A leucine near the start of the target chain lay among hydrophobic neighbours at the nanobody's modelled binding site. The target was a site-specific integrase from an unclassified Pseudoalteromonas, possibly just one of its domains. All structures and binding outcomes here came from computation rather than experiment.

Target sequence: MKSLFLSMIKDHMYSKRYAKSTIEAYLFWIAAYIRFNNMQHPSSMGDTQVELYLNHLVNSQNVALGTQAQAVNALSFLYKEIINSPLIIINQSKQ

Starting nanobody: QVQLQESGGGLVQAGGSLRLSCAASGNTSSIYIMGWYRQAPGKEREFVAAIFRSGRTYYADSVKGRFTISRDNAKNTVYLQMNSLKPEDTAVYYCASDPHDYWGQGTQVTVSS

Predicted complex (target, then binder):
Amino acid sequence: MKSLFLSMIKDHMYSKRYAKSTIEAYLFWIAAYIRFNNMQHPSSMGDTQVELYLNHLVNSQNVALGTQAQAVNALSFLYKEIINSPLIIINQSKQ
Amino acid sequence: QVQLQESGGGLVQAGGSLRLSCAASGNTSSIYIMGWYRQAPGKEREFVAAIFRSGRTYYADSVKGRFTISRDNAKNTVYLQMNSLKPEDTAVYYCASDPHDYWGQGTQVTVSS
Repeated sequence: MKSLFLSMIKDHMYSKRYAKSTIEAYLFWIAAYIRFNNMQHPSSMGDTQVELYLNHLVNSQNVALGTQAQAVNALSFLYKEIINSPLIIINQSKQ
Repeated sequence: QVQLQESGGGLVQAGGSLRLSCAASGNTSSIYIMGWYRQAPGKEREFVAAIFRSGRTYYADSVKGRFTISRDNAKNTVYLQMNSLKPEDTAVYYCASDPHDYWGQGTQVTVSS
């Protein structure tokens, strides 16, 4: 793993006994989110960048609802557990 | 560009202490997290500790309570204070920073029993 941040997340999730498949999925979505935002670090981003990314998945890539839910779960985990700045917009967008 | 330079490795007896330093130079204002990996012979590289720009820290379970990561922003330098060292801490320690994927040459830490 090249990224220190992703390696830290992997270690954290492993220590909390997350399933390997869950760890791999979350790291995938977090990495994709960072790439979408021009390699800006998630600690400098928040609700605005998450909303833009989720809209991109729906509008530009026609990602299925189940796949969108995976991305939401991964980003919610990131901001709640790792960044310690829970997202407001994900909670409001639930319907 | 950013360059990372590790220092402070060496040979120490079990129970002893070492302090590693990682000096960053260049365009360091974009760095949000710095920290350390280590790699022992025949093993995969593993996460050791990290510090965010905010000062928040994370540690691998194997080093919690024994290692302390800290930062001197004026010197763009991160430190890893390693106390109560064990033979299993023997590894090459690499400094790293995000988002730039910069890497150092590594510094050898050898803990004798």

Numbering ran sequentially along each chain, and every swap was in the nanobody.

## Design 1

Y58F altered a CDR2 tyrosine resting on target M8. In CDR3, H100E replaced a residue without stable contact, and D101E one that grazed target K2 and S3. The predicted consequence was stronger binding, and this became the current lead. F58 added target I82, E101 settled against K2 and S3, and E100 stayed free. Losing the hydroxyl may have suited the nonpolar patch, though no swap was isolated.

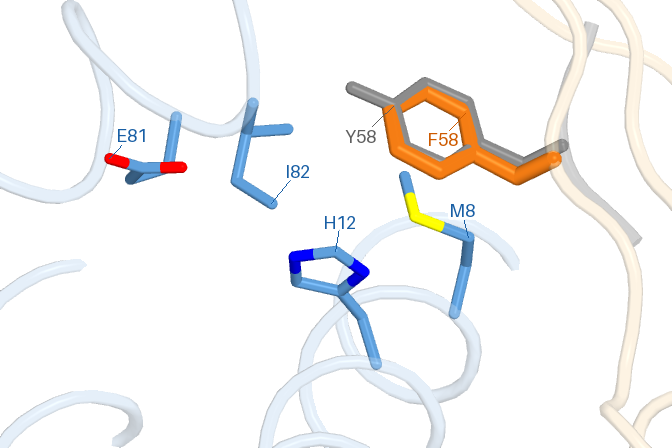
Y58F beside target M8, H12, E81 and I82, with the old side chain gray, the new one orange and target residues blue. These views use one predicted model apiece and draw its polar contacts as dashes; the text follows the consensus of the predictions, so the two can differ.

## Design 2

Y32F changed a CDR1 residue lying against target H41, while Y59I and A96P changed residues near target D11 and on L4, respectively. Versus the current lead, this was probably the weaker binder. Contacts persisted, with F32 adding target S44, and did not explain the decline. Proline may have strained its strand.

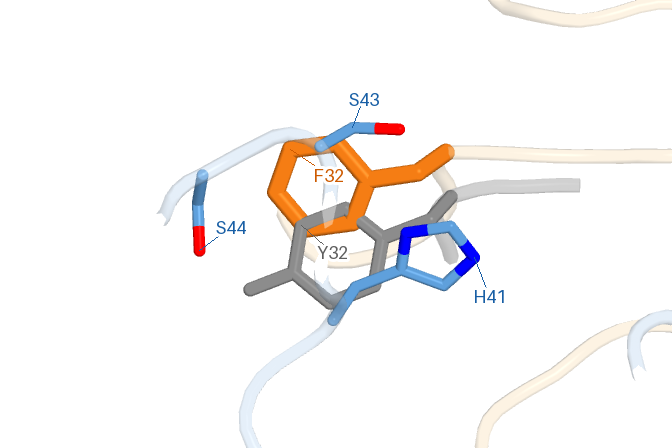
Y32F with target H41, S43 and S44.

## Design 3

I33L and F52L altered residues covering target L4/F5 and F5/M8, respectively. D98H replaced a CDR3 aspartate hydrogen-bonded to target S3 and the backbone of L4 and F5. With these swaps, predicted affinity fell sharply. No reliable complex emerged, perhaps because histidine could not reproduce the carboxylate's bonds.

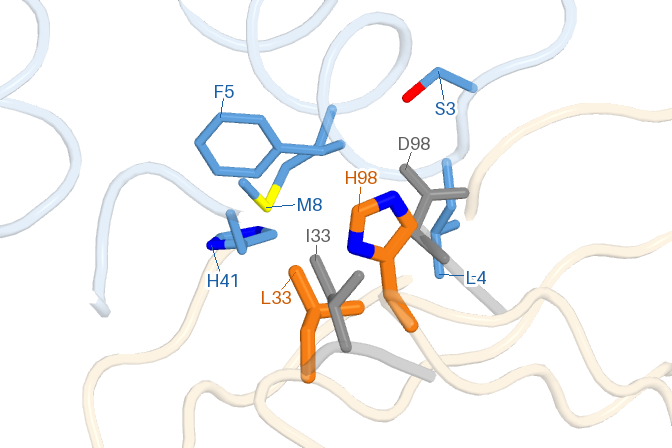
D98H and I33L with target S3, L4, F5, M8 and H41.

## Design 4

G35A enlarged a glycine close to target L4, while F52H and F58H replaced rings on target F5/M8 and M8/I82. The modelled consequence was much weaker binding. The nanobody's placement became uncertain, and polar rings plausibly suited this hydrophobic surface poorly.

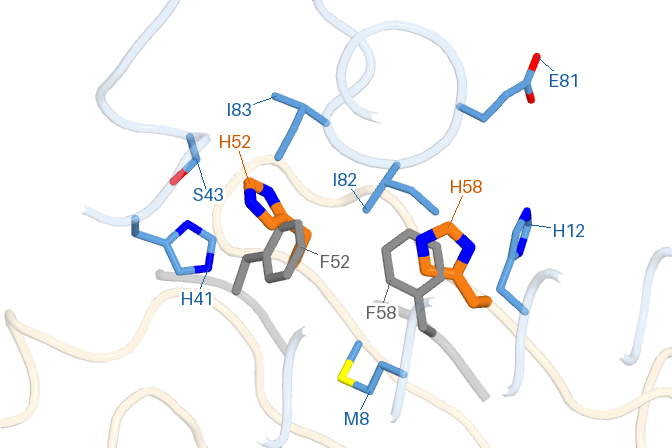
F58H and F52H with target M8, H12, H41, E81 and I82.

## Design 5

G35S and S97R changed small residues bordering target L4, and F52I replaced the ring on target F5 and M8. This variant was probably a far weaker binder than the current lead. It lacked a dependable binding mode, possibly through crowding near L4.

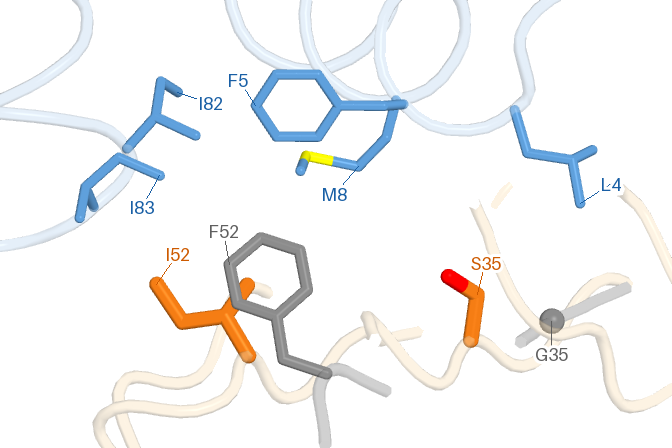
F52I and G35S with target L4, F5, M8, I82 and I83.

## Design 6

I33L and F52L again altered the cover over target L4, F5 and M8, now with D98N at the aspartate bonded to target S3 and the adjoining backbone. Expected affinity dropped steeply, and no convincing complex formed. Asparagine kept the shape but lost the charge, which may have mattered, although the leucines could also have contributed.

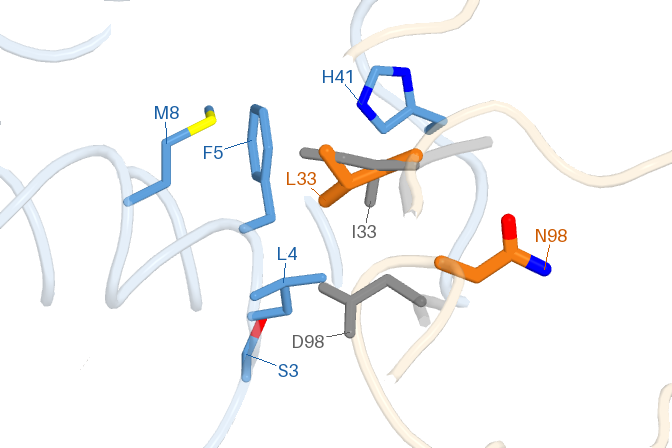
D98N and I33L with target S3, L4, F5, M8 and H41.

## Design 7

Y32F, F52R and S97G changed residues on target H41, on F5 and M8, and near L4, respectively. The computed consequence was greatly weakened binding. The orientation was unresolved, and placing charged arginine against nonpolar side chains was a plausible cause.

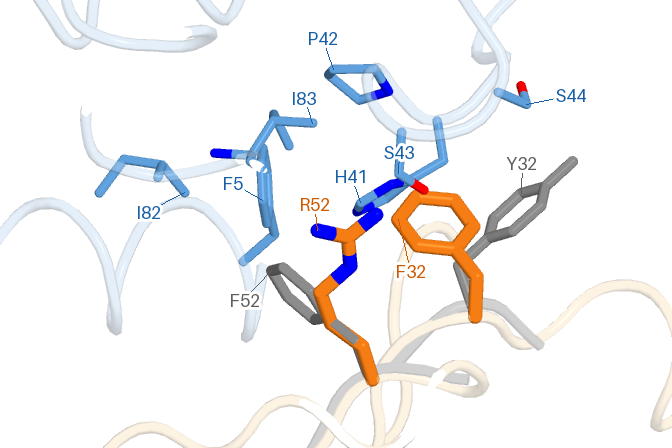
F52R and Y32F, overlaid on the earlier pose, with target F5, H41, S44 and I82.

## Design 8

F58Y and E101D restored starting residues at positions touching target M8/I82 and K2/S3, while D98N altered the aspartate bonded to target S3, L4 and F5. Against the current lead, this was probably much the weaker binder. No trustworthy pose remained. Because the starting nanobody had docked with Y58 and D101, suspicion fell on D98N.

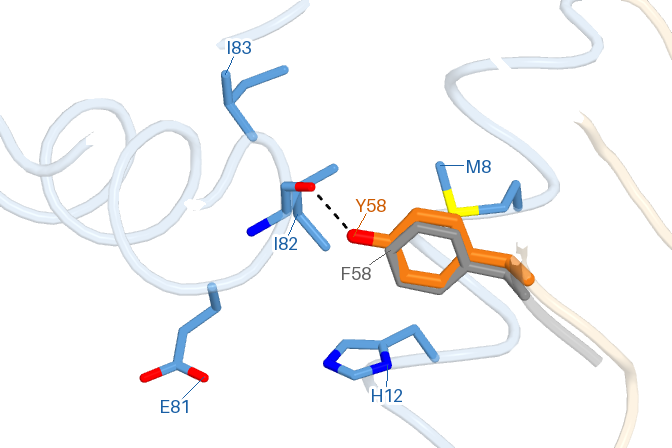
F58Y with target M8, H12, E81, I82 and I83.

## Design 9

Y32H, F58Y and E101L replaced residues resting on target H41, M8/I82 and K2/S3, respectively. With them in place, predicted affinity fell. H32 kept H41, while Y58 left I82 and hydrogen-bonded to target D11 and the H12 backbone. L101 made no lasting contact, and binder R56 left target N84. The new bonds apparently did not repay these losses.

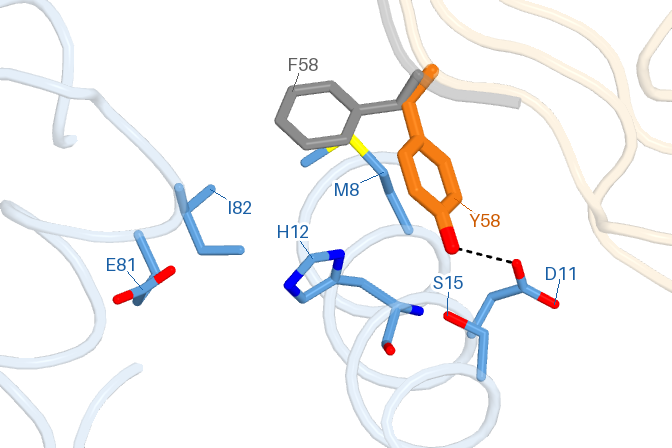
F58Y with target M8, D11, H12, S15 and I82.

## Design 10

F58V shrank the ring on target M8 and I82, D98A removed the carboxylate bonded to target S3 and nearby backbone, and P99G replaced a proline skimming target M39. The predicted consequence was a large loss of binding. No credible arrangement emerged, perhaps because CDR3 lost both anchorage and stiffness.

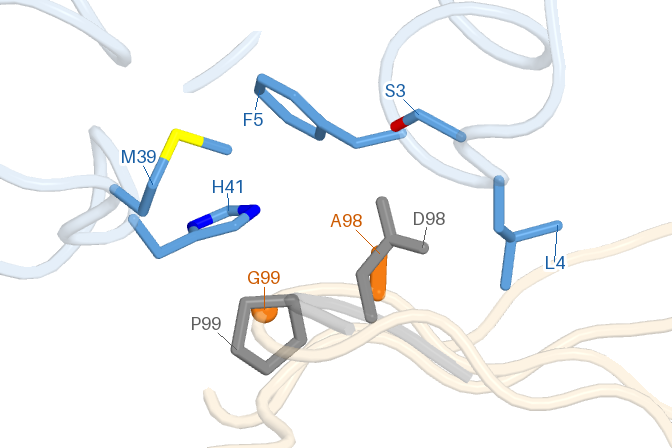
D98A and P99G, overlaid on the earlier pose, with target S3, L4, F5 and M39.

## Design 11

I33V and F58L trimmed residues on target L4/F5 and M8/I82, and D98G removed the side chain bonded to target S3, L4 and F5. The variant probably bound far more weakly than the current lead. It could not be placed reliably, consistent with losing nonpolar coverage and hydrogen bonds together.

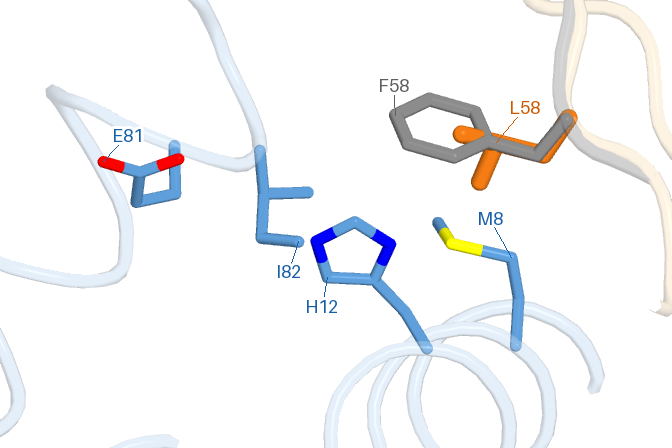
F58L, overlaid on the earlier pose, with target M8, H12, E81 and I82.

## Design 12

Y32H changed the residue against target H41, while Y59H and S97M changed residues only brushing target D11 and L4. Modelled affinity rose, making this the current lead. H32 retained H41, H59 had no persistent partner, and M97 remained marginal to L4. These contacts left the gain unexplained.

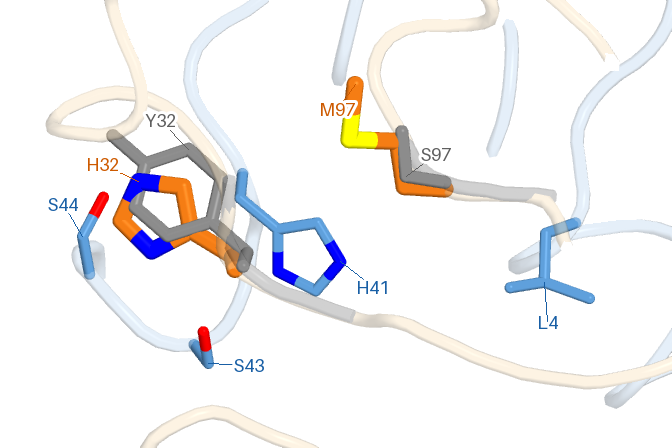
Y32H and S97M with target L4, H41, S43 and S44.

## Design 13

F58Y altered the ring now touching target M8, H12 and I82. A96W enlarged a residue bordering target L4, and D98E lengthened the aspartate bonded to target S3, L4 and F5. The expected consequence was severely weakened binding, without a well-defined complex. Tryptophan may have crowded L4, or glutamate may have overshot the backbone.

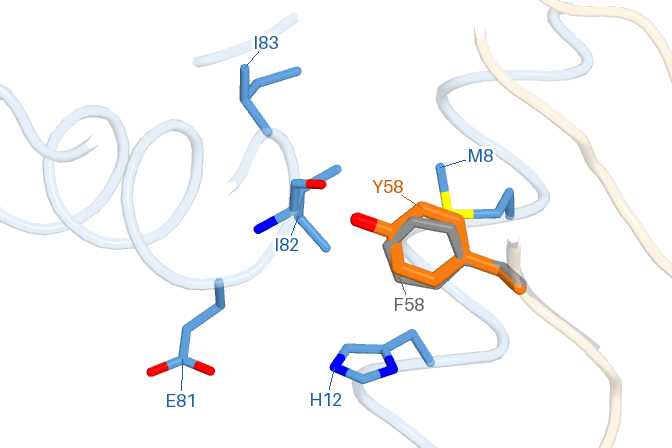
F58Y, overlaid on the earlier pose, with target M8, H12, E81 and I82.

## Design 14

H32I replaced the histidine on target H41, and M34L and M97S changed residues at the fringe of target L4. Versus the current lead, this was probably the weaker binder. The swapped positions kept their partners, while binder I33 and D98 gained target H41, and binder F52 lost its packing on target I83. No clear cause stood out.

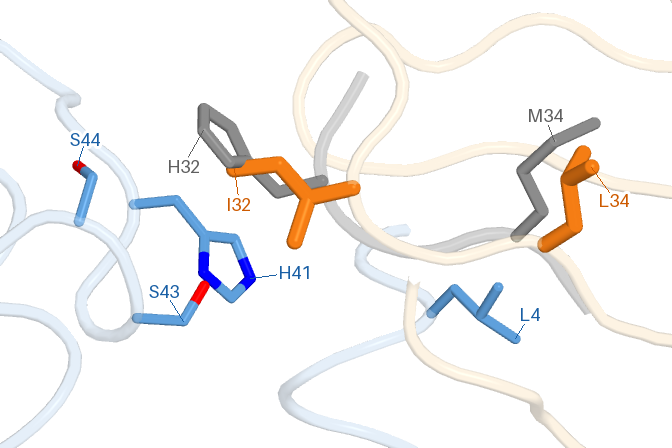
H32I and M34L with target L4, H41, S43 and S44.

## Design 15

In CDR2, F52L replaced the ring on target F5, M8 and I83. R56K changed an arginine touching target N84 and bonded to the E81 and I82 backbone, and T57A a residue without regular contact. Predicted affinity rose, and this became the current lead. L52 kept F5 and M8, and K56 kept E81 and N84. Binder I33 gained M8, and binder A50 gained target L4 and M8, suggesting that the smaller leucine allowed closer seating. F52L alone therefore seemed unlikely to explain designs 3 and 6.

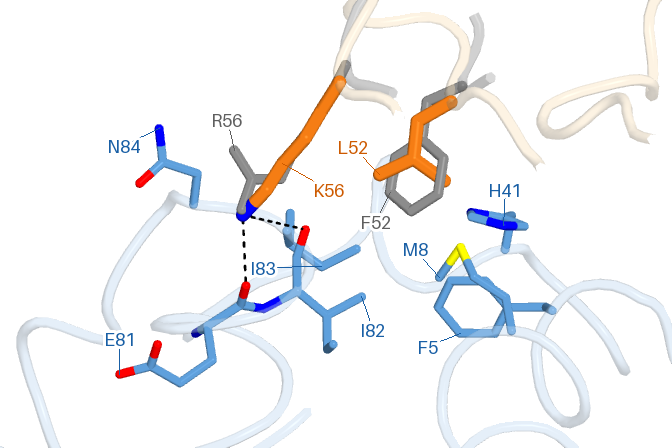
F52L and R56K with target F5, M8, E81, I82, I83 and N84.

## Design 16

I33M altered the residue on target L4, F5 and M8. K56V replaced the lysine engaging target E81 and N84, and H59R a residue grazing target D11. The computed consequence was much weaker binding. M33 and R59 kept their partners, but V56 merely brushed target I82, and binder L52 lost F5 and M8. Removing the backbone hydrogen bond may have loosened CDR2.

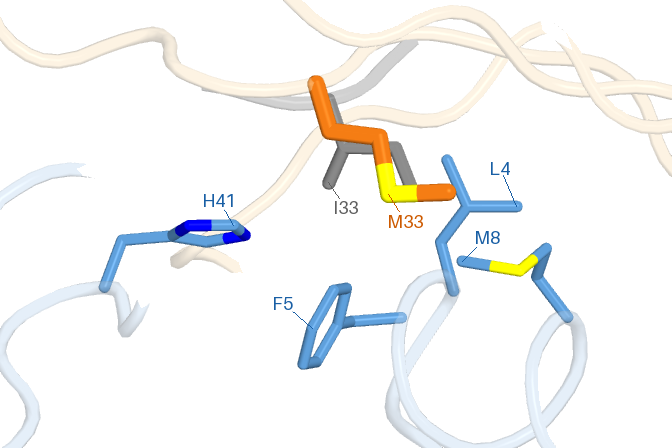
I33M with target L4, F5, M8 and H41.

## The final nanobody

Design 15 was best overall, combining Y32H, F52L, R56K, T57A, Y58F, Y59H, S97M, H100E and D101E. It was predicted to bind far better than the start, with moderate confidence in its interface.

Final sequence: QVQLQESGGGLVQAGGSLRLSCAASGNTSSIHIMGWYRQAPGKEREFVAAILRSGKAFHADSVKGRFTISRDNAKNTVYLQMNSLKPEDTAVYYCAMDPEEYWGQGTQVTVSS

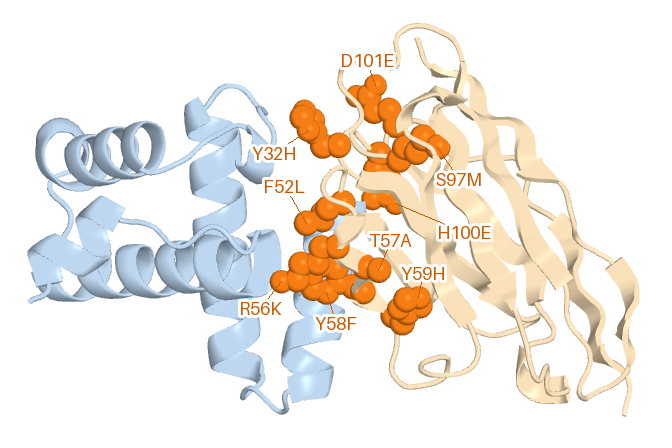
The final complex, with the target pale blue, the nanobody pale orange and side chains differing from the start as orange spheres.

The predictions favored nonpolar coverage of target L4, F5, M8 and I82 by binder I33, A50, L52 and F58, supported by framework F47 and by Y37, which hydrogen-bonded to target S7. At the edges, they favored H32 against target H41 and a long, basic side chain at binder position 56 reaching the target E81 backbone.

They also favored keeping binder D98, whose short carboxylate suited the backbone of target L4 and F5 at the start of a helix. Every variant replacing it lost a reliable pose, though always alongside other swaps. With the same caveat, the predictions argued against polar or charged residues at binder position 52, a polar or smaller side chain at 58, and added bulk at 35 or 96 beside target L4.